The target is a DUF1330 domain-containing protein from Bacteroidota, possibly just one domain of it. The binding site is a largely helical surface, with additions from strands and a loop.

Target sequence: MIYITQLIYVIAGQEEIFHQFEDIAIPTILKYNGRLTLRIRPTEESIIEKNIEKPYEIHLVEFNSQEDFDNFKQDEERKKFLHLKEKSIQSSILIQGTKL

Starting binder, an antibody Fv: VH: QVQLVESGGGVVRPGRSLRLSCAASGFTLGNAANNWVRQAPGKGLEWVAYIRDSVGPKYYRDSVKGRFTISRDDSKNTLYLQMNSLRTEDTAVYYCARRYVVPDPETRRWVYKTVWGLGTTVTVSS VL: DIVMTQSPLSLSVTPGEPASISCRSSQSLELGDVLNFLDWYLQKPGHSPQLLIYLASTRASGVPDRFSGSGSGTEYTLKISRVEAEDVGVYYCMQNAQARPTFGQGTKLEIK

Here is the predicted structure of the unmutated complex.
């Protein structure tokens, strides 16, 4: 079981392009035995302490195996839409871990 | 069965309010594009309002901005259009519509789909 | 907003003959080198609209192969290779390249 946390920083003004990329990327997770278990858009009110910039969204994702996650990254249909990611995502922090 | 069902239409006088509802079944509203689209009698399709999620930005055509409010209630899986200060030119059939993406189980390719309700009629007349 | 302009606004076609509808946008609907965010809809008499073509050229599920879409940038075309009686209705192009989607004026197709 692979556990992914992603903090996503979107280019100001490009939020709709990011959402159009999500329209493709999120269903792709299911195609490779994954699940989007949590999706948050943090607000200033929800932040108690901050030493990094507030991400636009935070995603928690699970995949059944490393192979499933690797195949997800290599999906040919998803790759056709990577230009949307490049135009909209300023940066991201991806953390791969295990459940304790 | 994926379905959208509009309700709340009726006949009202100018200056009054109506609230349209769009109940979704067979899926959750999620992160897909959700729209209200209207069609005046004998006229073309006209986009009215757009929302993706309950906290995201809302967009309106200029002629309804300030009078109409789109919203959604995820606990009820329902999209709303609050229409205030109605005018005769708001007379139309109002559709809710959703454009979304699913993987095709046979080809594993992305397939865009839409679902449209059957519409609810709003008539604004004195 | 992106202005969508359809031509012609009305067509009268003999069954079995081809039809062509053009759609021009005031701004490019292209994102990246590949994606053109232009849909075609058909509204049959008395019905809600149905998706025919998405991303300029891809047929929606269940749409007959006599329908095809093409174009990029600001110019798009819907073609029907052989018009049938069931194709009667109003055809709309719609852009969804931005958060505020917009429709063309519609093209009414009738049988001659």

Heavy-chain residues carry the prefix H:, light-chain residues L:, and target residues none. Numbering runs sequentially along each chain and follows no antibody scheme. All structures and binding effects are computed rather than measured, so they may be mistaken. Each round is compared with the parent sequence, the best design up to that point.

Q: In CDR-H2, H:Arg52 forms salt bridges with Glu16 and Asp23 and rests against His19. What does H:Arg52→Ser do?

A: It is expected to reduce affinity sharply, and the parent sequence stands. The modelled pose is too uncertain to assign contacts to the serine. A short, neutral side chain probably cannot stand in for one that reaches these carboxylates with a positive charge.

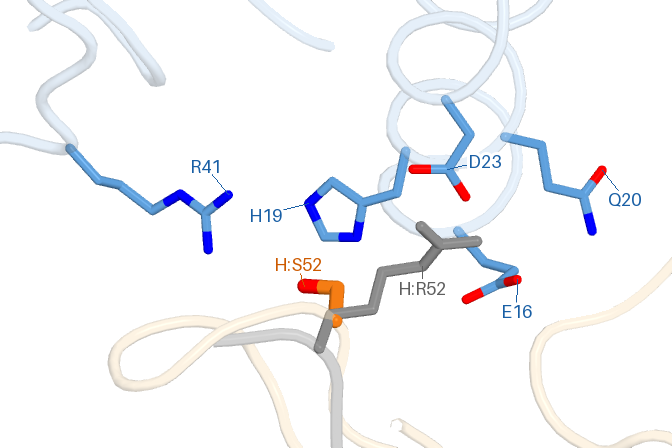
H:Arg52→Ser is shown with the old side chain gray, the new one orange, and target residues Glu16, His19, Gln20, Asp23 and Arg41 blue. These views use one predicted model apiece and draw its polar contacts as dashes; the description keeps to bonds found in a majority of the models.

Q: H:Pro103, in CDR-H3, has no consistent contact with the target. How does H:Pro103→Leu fare?

A: The result is a predicted gain, and the replacement joins the parent sequence. Leucine only grazes Lys31, while H:Arg109 stops packing against Glu77. These contacts hardly explain the gain, though removing proline's backbone constraint may let the loop settle differently.

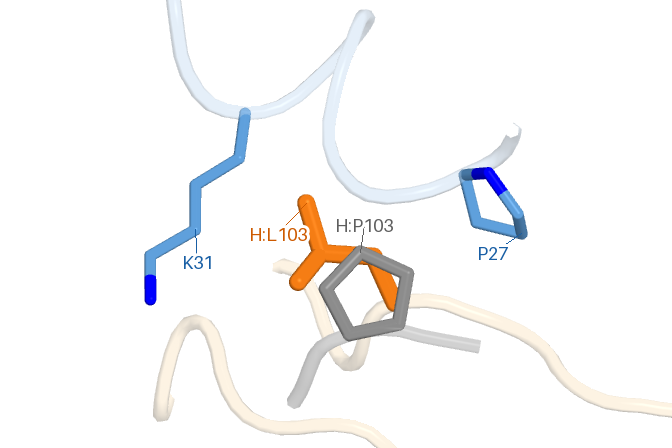
H:Pro103→Leu is shown with Pro27 and Lys31.

Q: L:Asp33, in CDR-L1, just brushes His83. What follows from L:Asp33→Pro?

A: This replacement is expected to enhance affinity and is carried forward. Proline sits against His83, although L:Leu35 loses its packing with Leu84. The proline ring plausibly gives the histidine a compact nonpolar surface while steadying the loop.

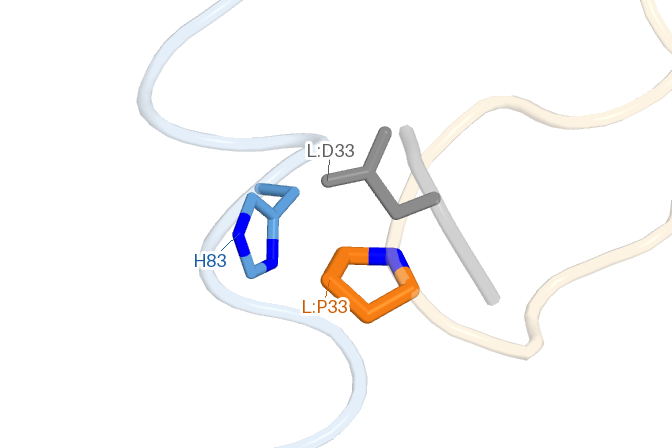
L:Asp33→Pro is shown beside His83.

Q: With L:Pro33 now lying against His83, what is the effect of L:Pro33→Leu?

A: A predicted loss follows, so proline stays. Leucine also packs against His83, and L:Leu35 regains Leu84, so the contacts alone do not account for it. Proline outranks both aspartate and leucine here, which suggests that its shape or rigidity matters beyond simple hydrophobicity.

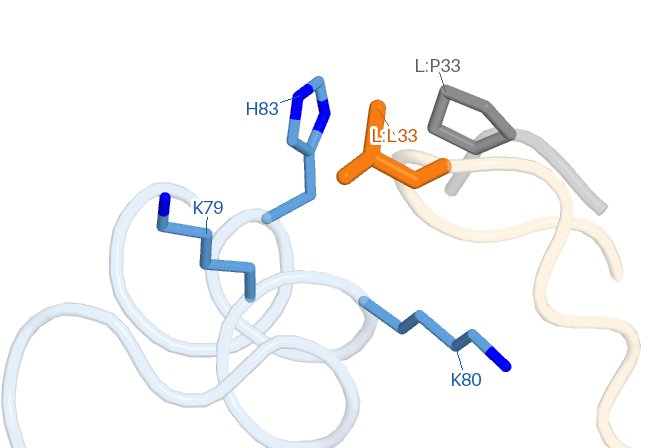
L:Pro33→Leu is shown with Lys79, Lys80 and His83.

Q: H:Gly56, in CDR-H2, makes glancing contact with Arg41. What happens with H:Gly56→Ser?

A: Predicted affinity is about the same, and glycine is retained. Serine hydrogen-bonds to Arg41 and H:Leu103 picks up Leu30, but H:Arg108 loses a backbone hydrogen bond with Lys31. The changes may offset each other, and a new hydrogen bond often adds little when it displaces one to water.

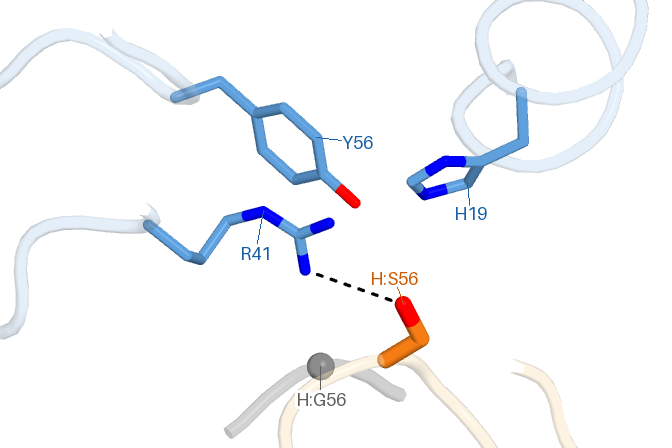
H:Gly56→Ser is shown with His19, Arg41 and Tyr56.

Q: In the parent sequence, H:Trp110 of CDR-H3 lies against Ile24, Glu77 and Phe81, while L:Pro101 of CDR-L3 has no lasting target contact. What comes of combining H:Trp110→Leu with L:Pro101→Arg?

A: Together they give a predicted gain, and both enter the parent sequence. H:Leu110 packs against Ile24, Pro27 and Glu77 and makes a backbone hydrogen bond with Glu77. L:Arg101 forms a salt bridge with Glu16, while H:Arg108 gives up a backbone hydrogen bond with Lys31. The new charge pair may help, as may the fit of a smaller side chain against the helices, but neither replacement is tested alone, so neither can take the credit.

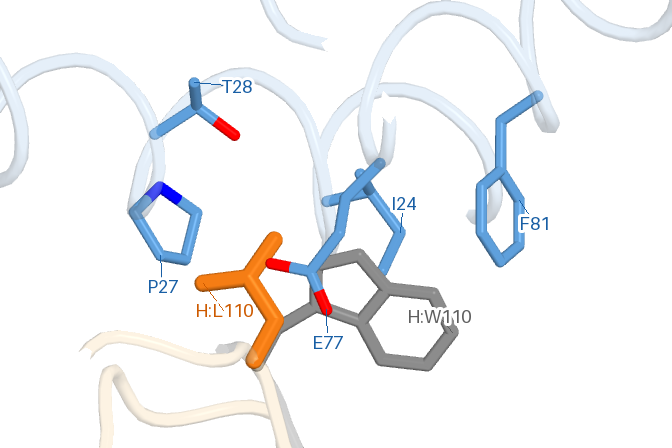
H:Trp110→Leu is shown with Ile24, Pro27, Thr28, Glu77 and Phe81.

Q: H:Asp53, in CDR-H2, has a salt bridge with Arg41. How does H:Asp53→Asn, similar in shape but uncharged, compare?

A: Little change in affinity is expected, and aspartate remains. Asparagine only skims Arg41, while H:Asn31 gains a hydrogen bond to His19. Either that bond compensates, or the salt bridge is worth little once the cost of drawing its charges out of water is paid.

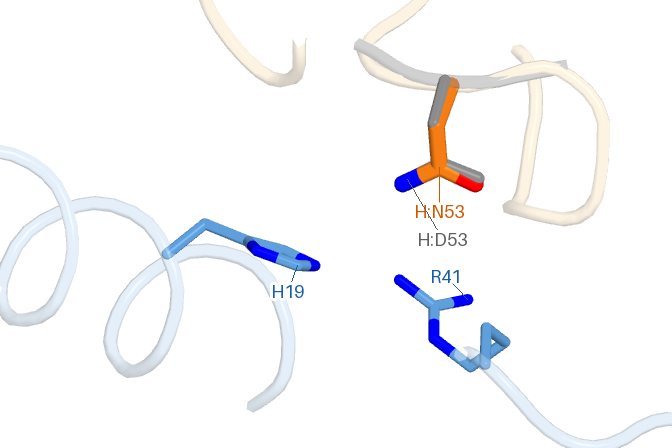
H:Asp53→Asn is shown with His19 and Arg41.

Q: L:Val34, in CDR-L1, makes no regular contact with the target. What does L:Val34→Gly do?

A: It leaves predicted affinity essentially level and is not adopted. Glycine makes no regular contact either, though on the other chain H:Val55 now meets Thr43. The side chain of L:Val34 appears to contribute little to the interface.

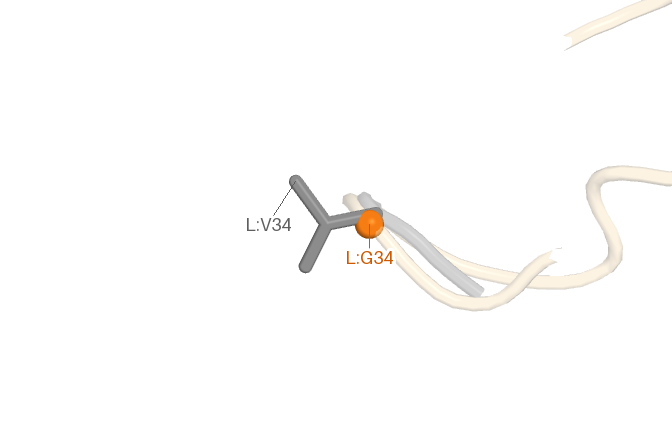
L:Val34→Gly is shown with no target residue near enough to draw.

Q: H:Pro57, in CDR-H2, lightly touches Arg41 and Tyr56. H:Leu110 rests on Ile24, Pro27 and Glu77, with a backbone hydrogen bond to Glu77. How do H:Pro57→Trp and H:Leu110→Phe fare together?

A: The pair is expected to reduce affinity, and neither is kept. H:Trp57 only grazes Glu15 and Tyr56. H:Phe110 contacts Ile24, Pro27, Thr28 and Glu77 but lacks the backbone hydrogen bond. Elsewhere H:Val101 loses Pro27, H:Arg108 gains packing and a backbone hydrogen bond with Lys31, and L:Leu35 regains Leu84. Like the earlier tryptophan at H:110, phenylalanine may be too bulky to let the backbone bond with Glu77 form, but H:Trp57 could also be responsible.

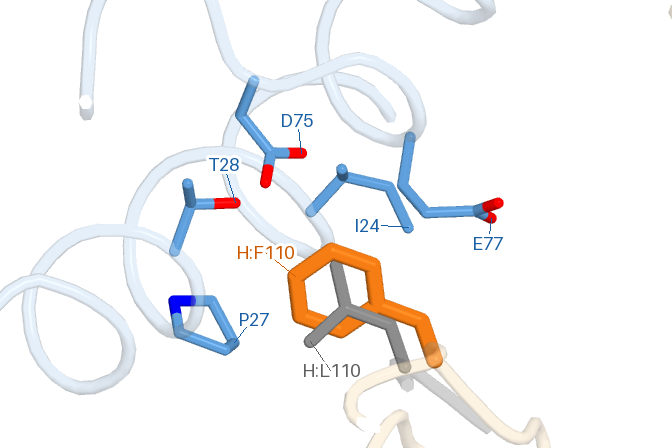
H:Leu110→Phe is shown with Ile24, Pro27, Thr28, Asp75 and Glu77.

Q: H:Asn31, in CDR-H1, leans on Arg39. What is the effect of H:Asn31→Phe?

A: No appreciable gain or loss is predicted, so asparagine stays. Phenylalanine keeps the Arg39 contact and also reaches His19. These polar neighbours may offer too little nonpolar surface to reward the ring.

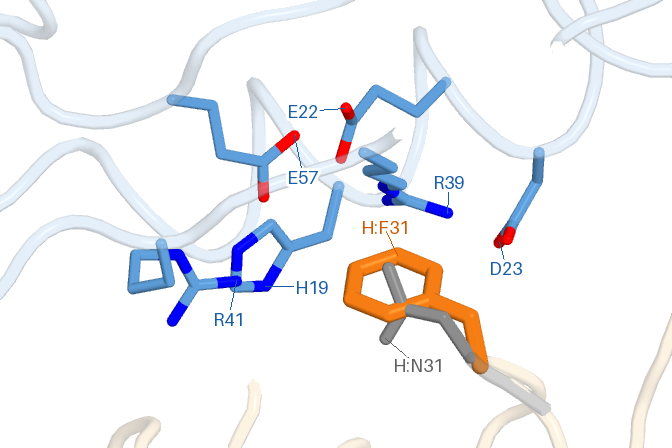
H:Asn31→Phe is shown with His19, Glu22, Asp23, Arg39, Arg41 and Glu57.

Q: L:Gly32, in CDR-L1, is in faint contact with His83. What happens with L:Gly32→Tyr?

A: The outcome is a predicted loss, and the parent sequence keeps glycine. Tyrosine packs against His83, but L:Pro33 no longer does. The large ring seems to displace a useful neighbour, and the loop may also rely on backbone angles that glycine adopts more easily.

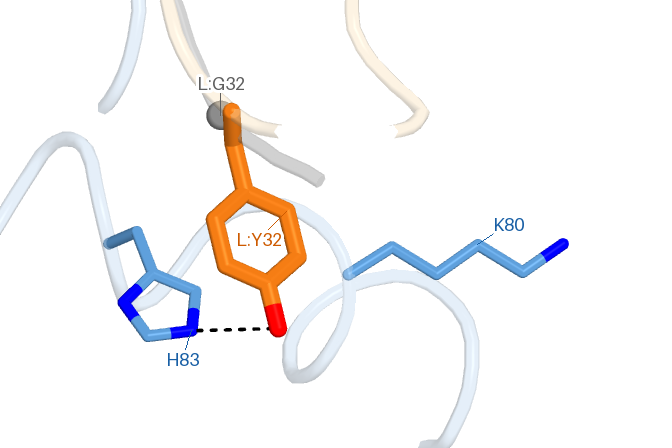
L:Gly32→Tyr is shown with Lys80 and His83.

Q: H:Arg52 pairs its charge with Glu16 and Asp23 and touches His19, while L:Leu35 of CDR-L1 sits against Phe81. What results from H:Arg52→Thr with L:Leu35→Ile?

A: This combination is expected to reduce affinity and is set aside. Threonine keeps the His19 contact but forms no salt bridges, while isoleucine packs against Phe81 and Leu84. The lost charge pairing is the likelier cause, given the result with serine at H:52, although this round does not separate the replacements.

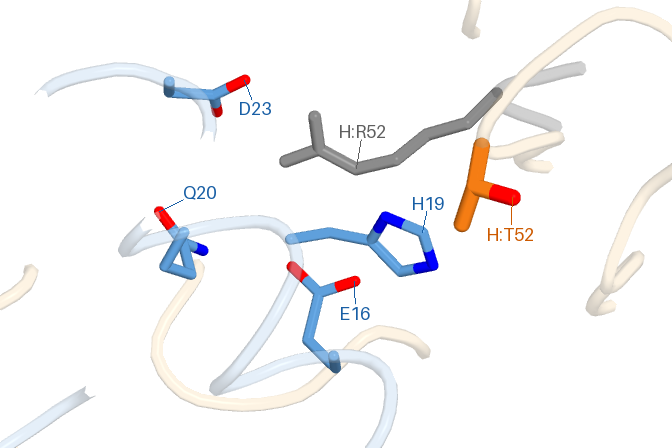
H:Arg52→Thr is shown with Glu16, His19, Gln20 and Asp23.

Q: H:Arg108, in CDR-H3, hydrogen-bonds to the backbone of Lys31, and L:Val34 has no steady partner on the target. How does H:Arg108→Asn with L:Val34→Gly compare?

A: The prediction is roughly unchanged, and neither is carried forward. Asparagine merely brushes Lys31 and Glu77, and glycine again finds no partner. Since L:Val34→Gly alone is also neutral, the arginine's hydrogen bond probably adds little.

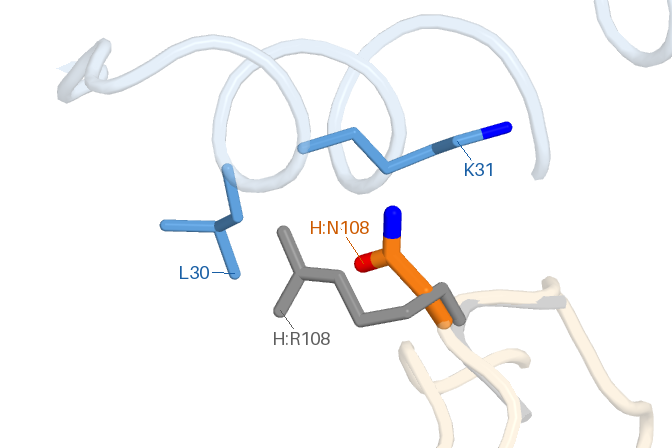
H:Arg108→Asn is shown with Lys31 and Leu30.

Q: H:Pro57 lies just within reach of Arg41 and Tyr56. What does H:Pro57→Leu do?

A: Affinity is expected to hold about steady, and proline remains. Leucine makes no consistent target contact, so proline's light contacts seem dispensable. Tolerance of leucine does not show whether the larger tryptophan tried earlier is harmless.

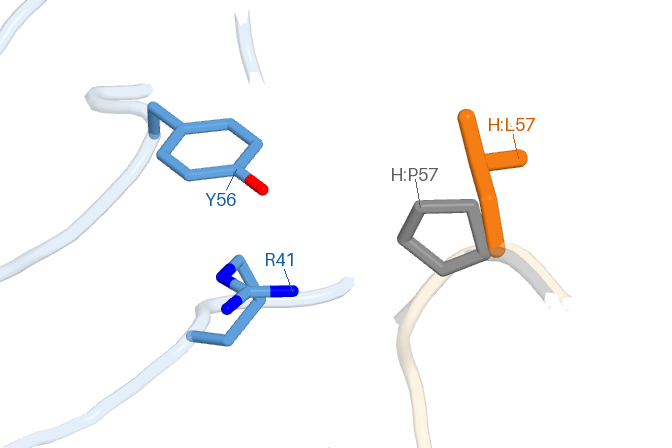
H:Pro57→Leu is shown with Arg41 and Tyr56.

Q: H:Asp53 still forms its salt bridge with Arg41. What follows from H:Asp53→Gln, a longer, neutral side chain?

A: It makes little predicted difference, and the parent sequence stands. Glutamine lies against Arg41, while H:Val55 gains a backbone hydrogen bond with Arg41 and packing with Thr43. As with asparagine, the negative charge appears optional, perhaps because nearby contacts make up for it.

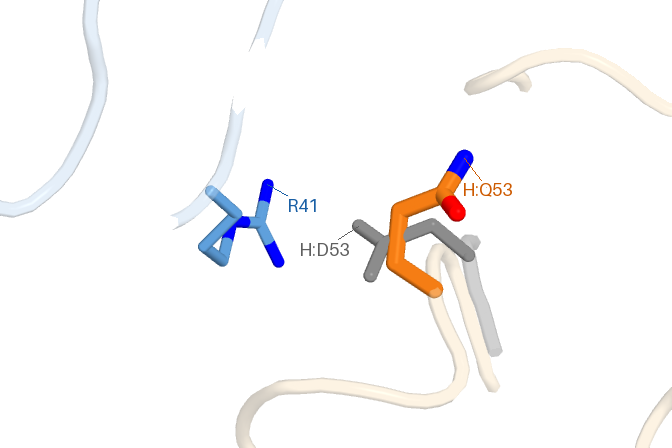
H:Asp53→Gln is shown beside Arg41.

The best design overall carries H:Pro103→Leu, H:Trp110→Leu, L:Asp33→Pro and L:Pro101→Arg. It shows a large predicted gain over the start, and its interface is modelled with confidence.

Final sequence: VH: QVQLVESGGGVVRPGRSLRLSCAASGFTLGNAANNWVRQAPGKGLEWVAYIRDSVGPKYYRDSVKGRFTISRDDSKNTLYLQMNSLRTEDTAVYYCARRYVVLDPETRRLVYKTVWGLGTTVTVSS VL: DIVMTQSPLSLSVTPGEPASISCRSSQSLELGPVLNFLDWYLQKPGHSPQLLIYLASTRASGVPDRFSGSGSGTEYTLKISRVEAEDVGVYYCMQNAQARRTFGQGTKLEIK

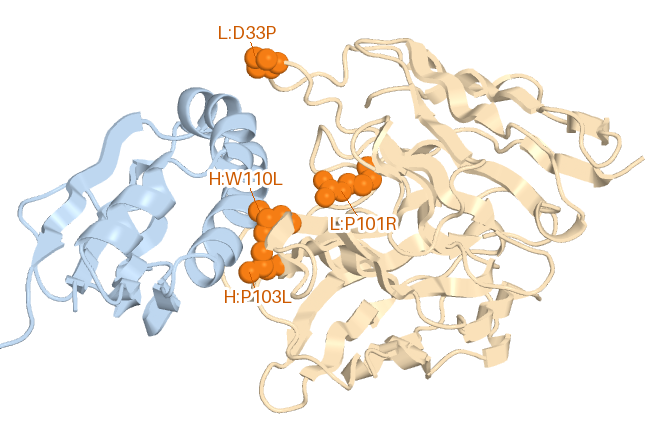
The whole final complex is shown with the target pale blue, the binder pale orange, and side chains that differ from the start as orange spheres.

Against this target, the predictions favor positive charge facing Glu16 and Asp23. Arginine at H:52 has the clearest support. L:Arg101 also pairs with Glu16, though its predicted benefit is seen only together with H:Leu110.

Along the helices, they favor nonpolar side chains of moderate size: leucine at H:103, which in the final model meets Leu30 and Lys31; leucine at H:110, against Ile24, Pro27 and Glu77; and proline at L:33, against His83, with glycine before it. Other modelled contacts come from positions never varied, including H:Tyr50 with Glu16, H:Val101 and H:Tyr112 with Ile24, L:Leu55 with Phe81, and L:Leu31 and L:Phe37 with Leu84.

The predictions disfavor a short, neutral residue at H:52, tyrosine at L:32, leucine in place of L:Pro33, and the aromatic pair H:Trp57 and H:Phe110. They are largely indifferent to the replacements tried at H:31, H:53, H:56, H:108 and L:34, so a contact gained or lost is best judged alongside what happens to its neighbours.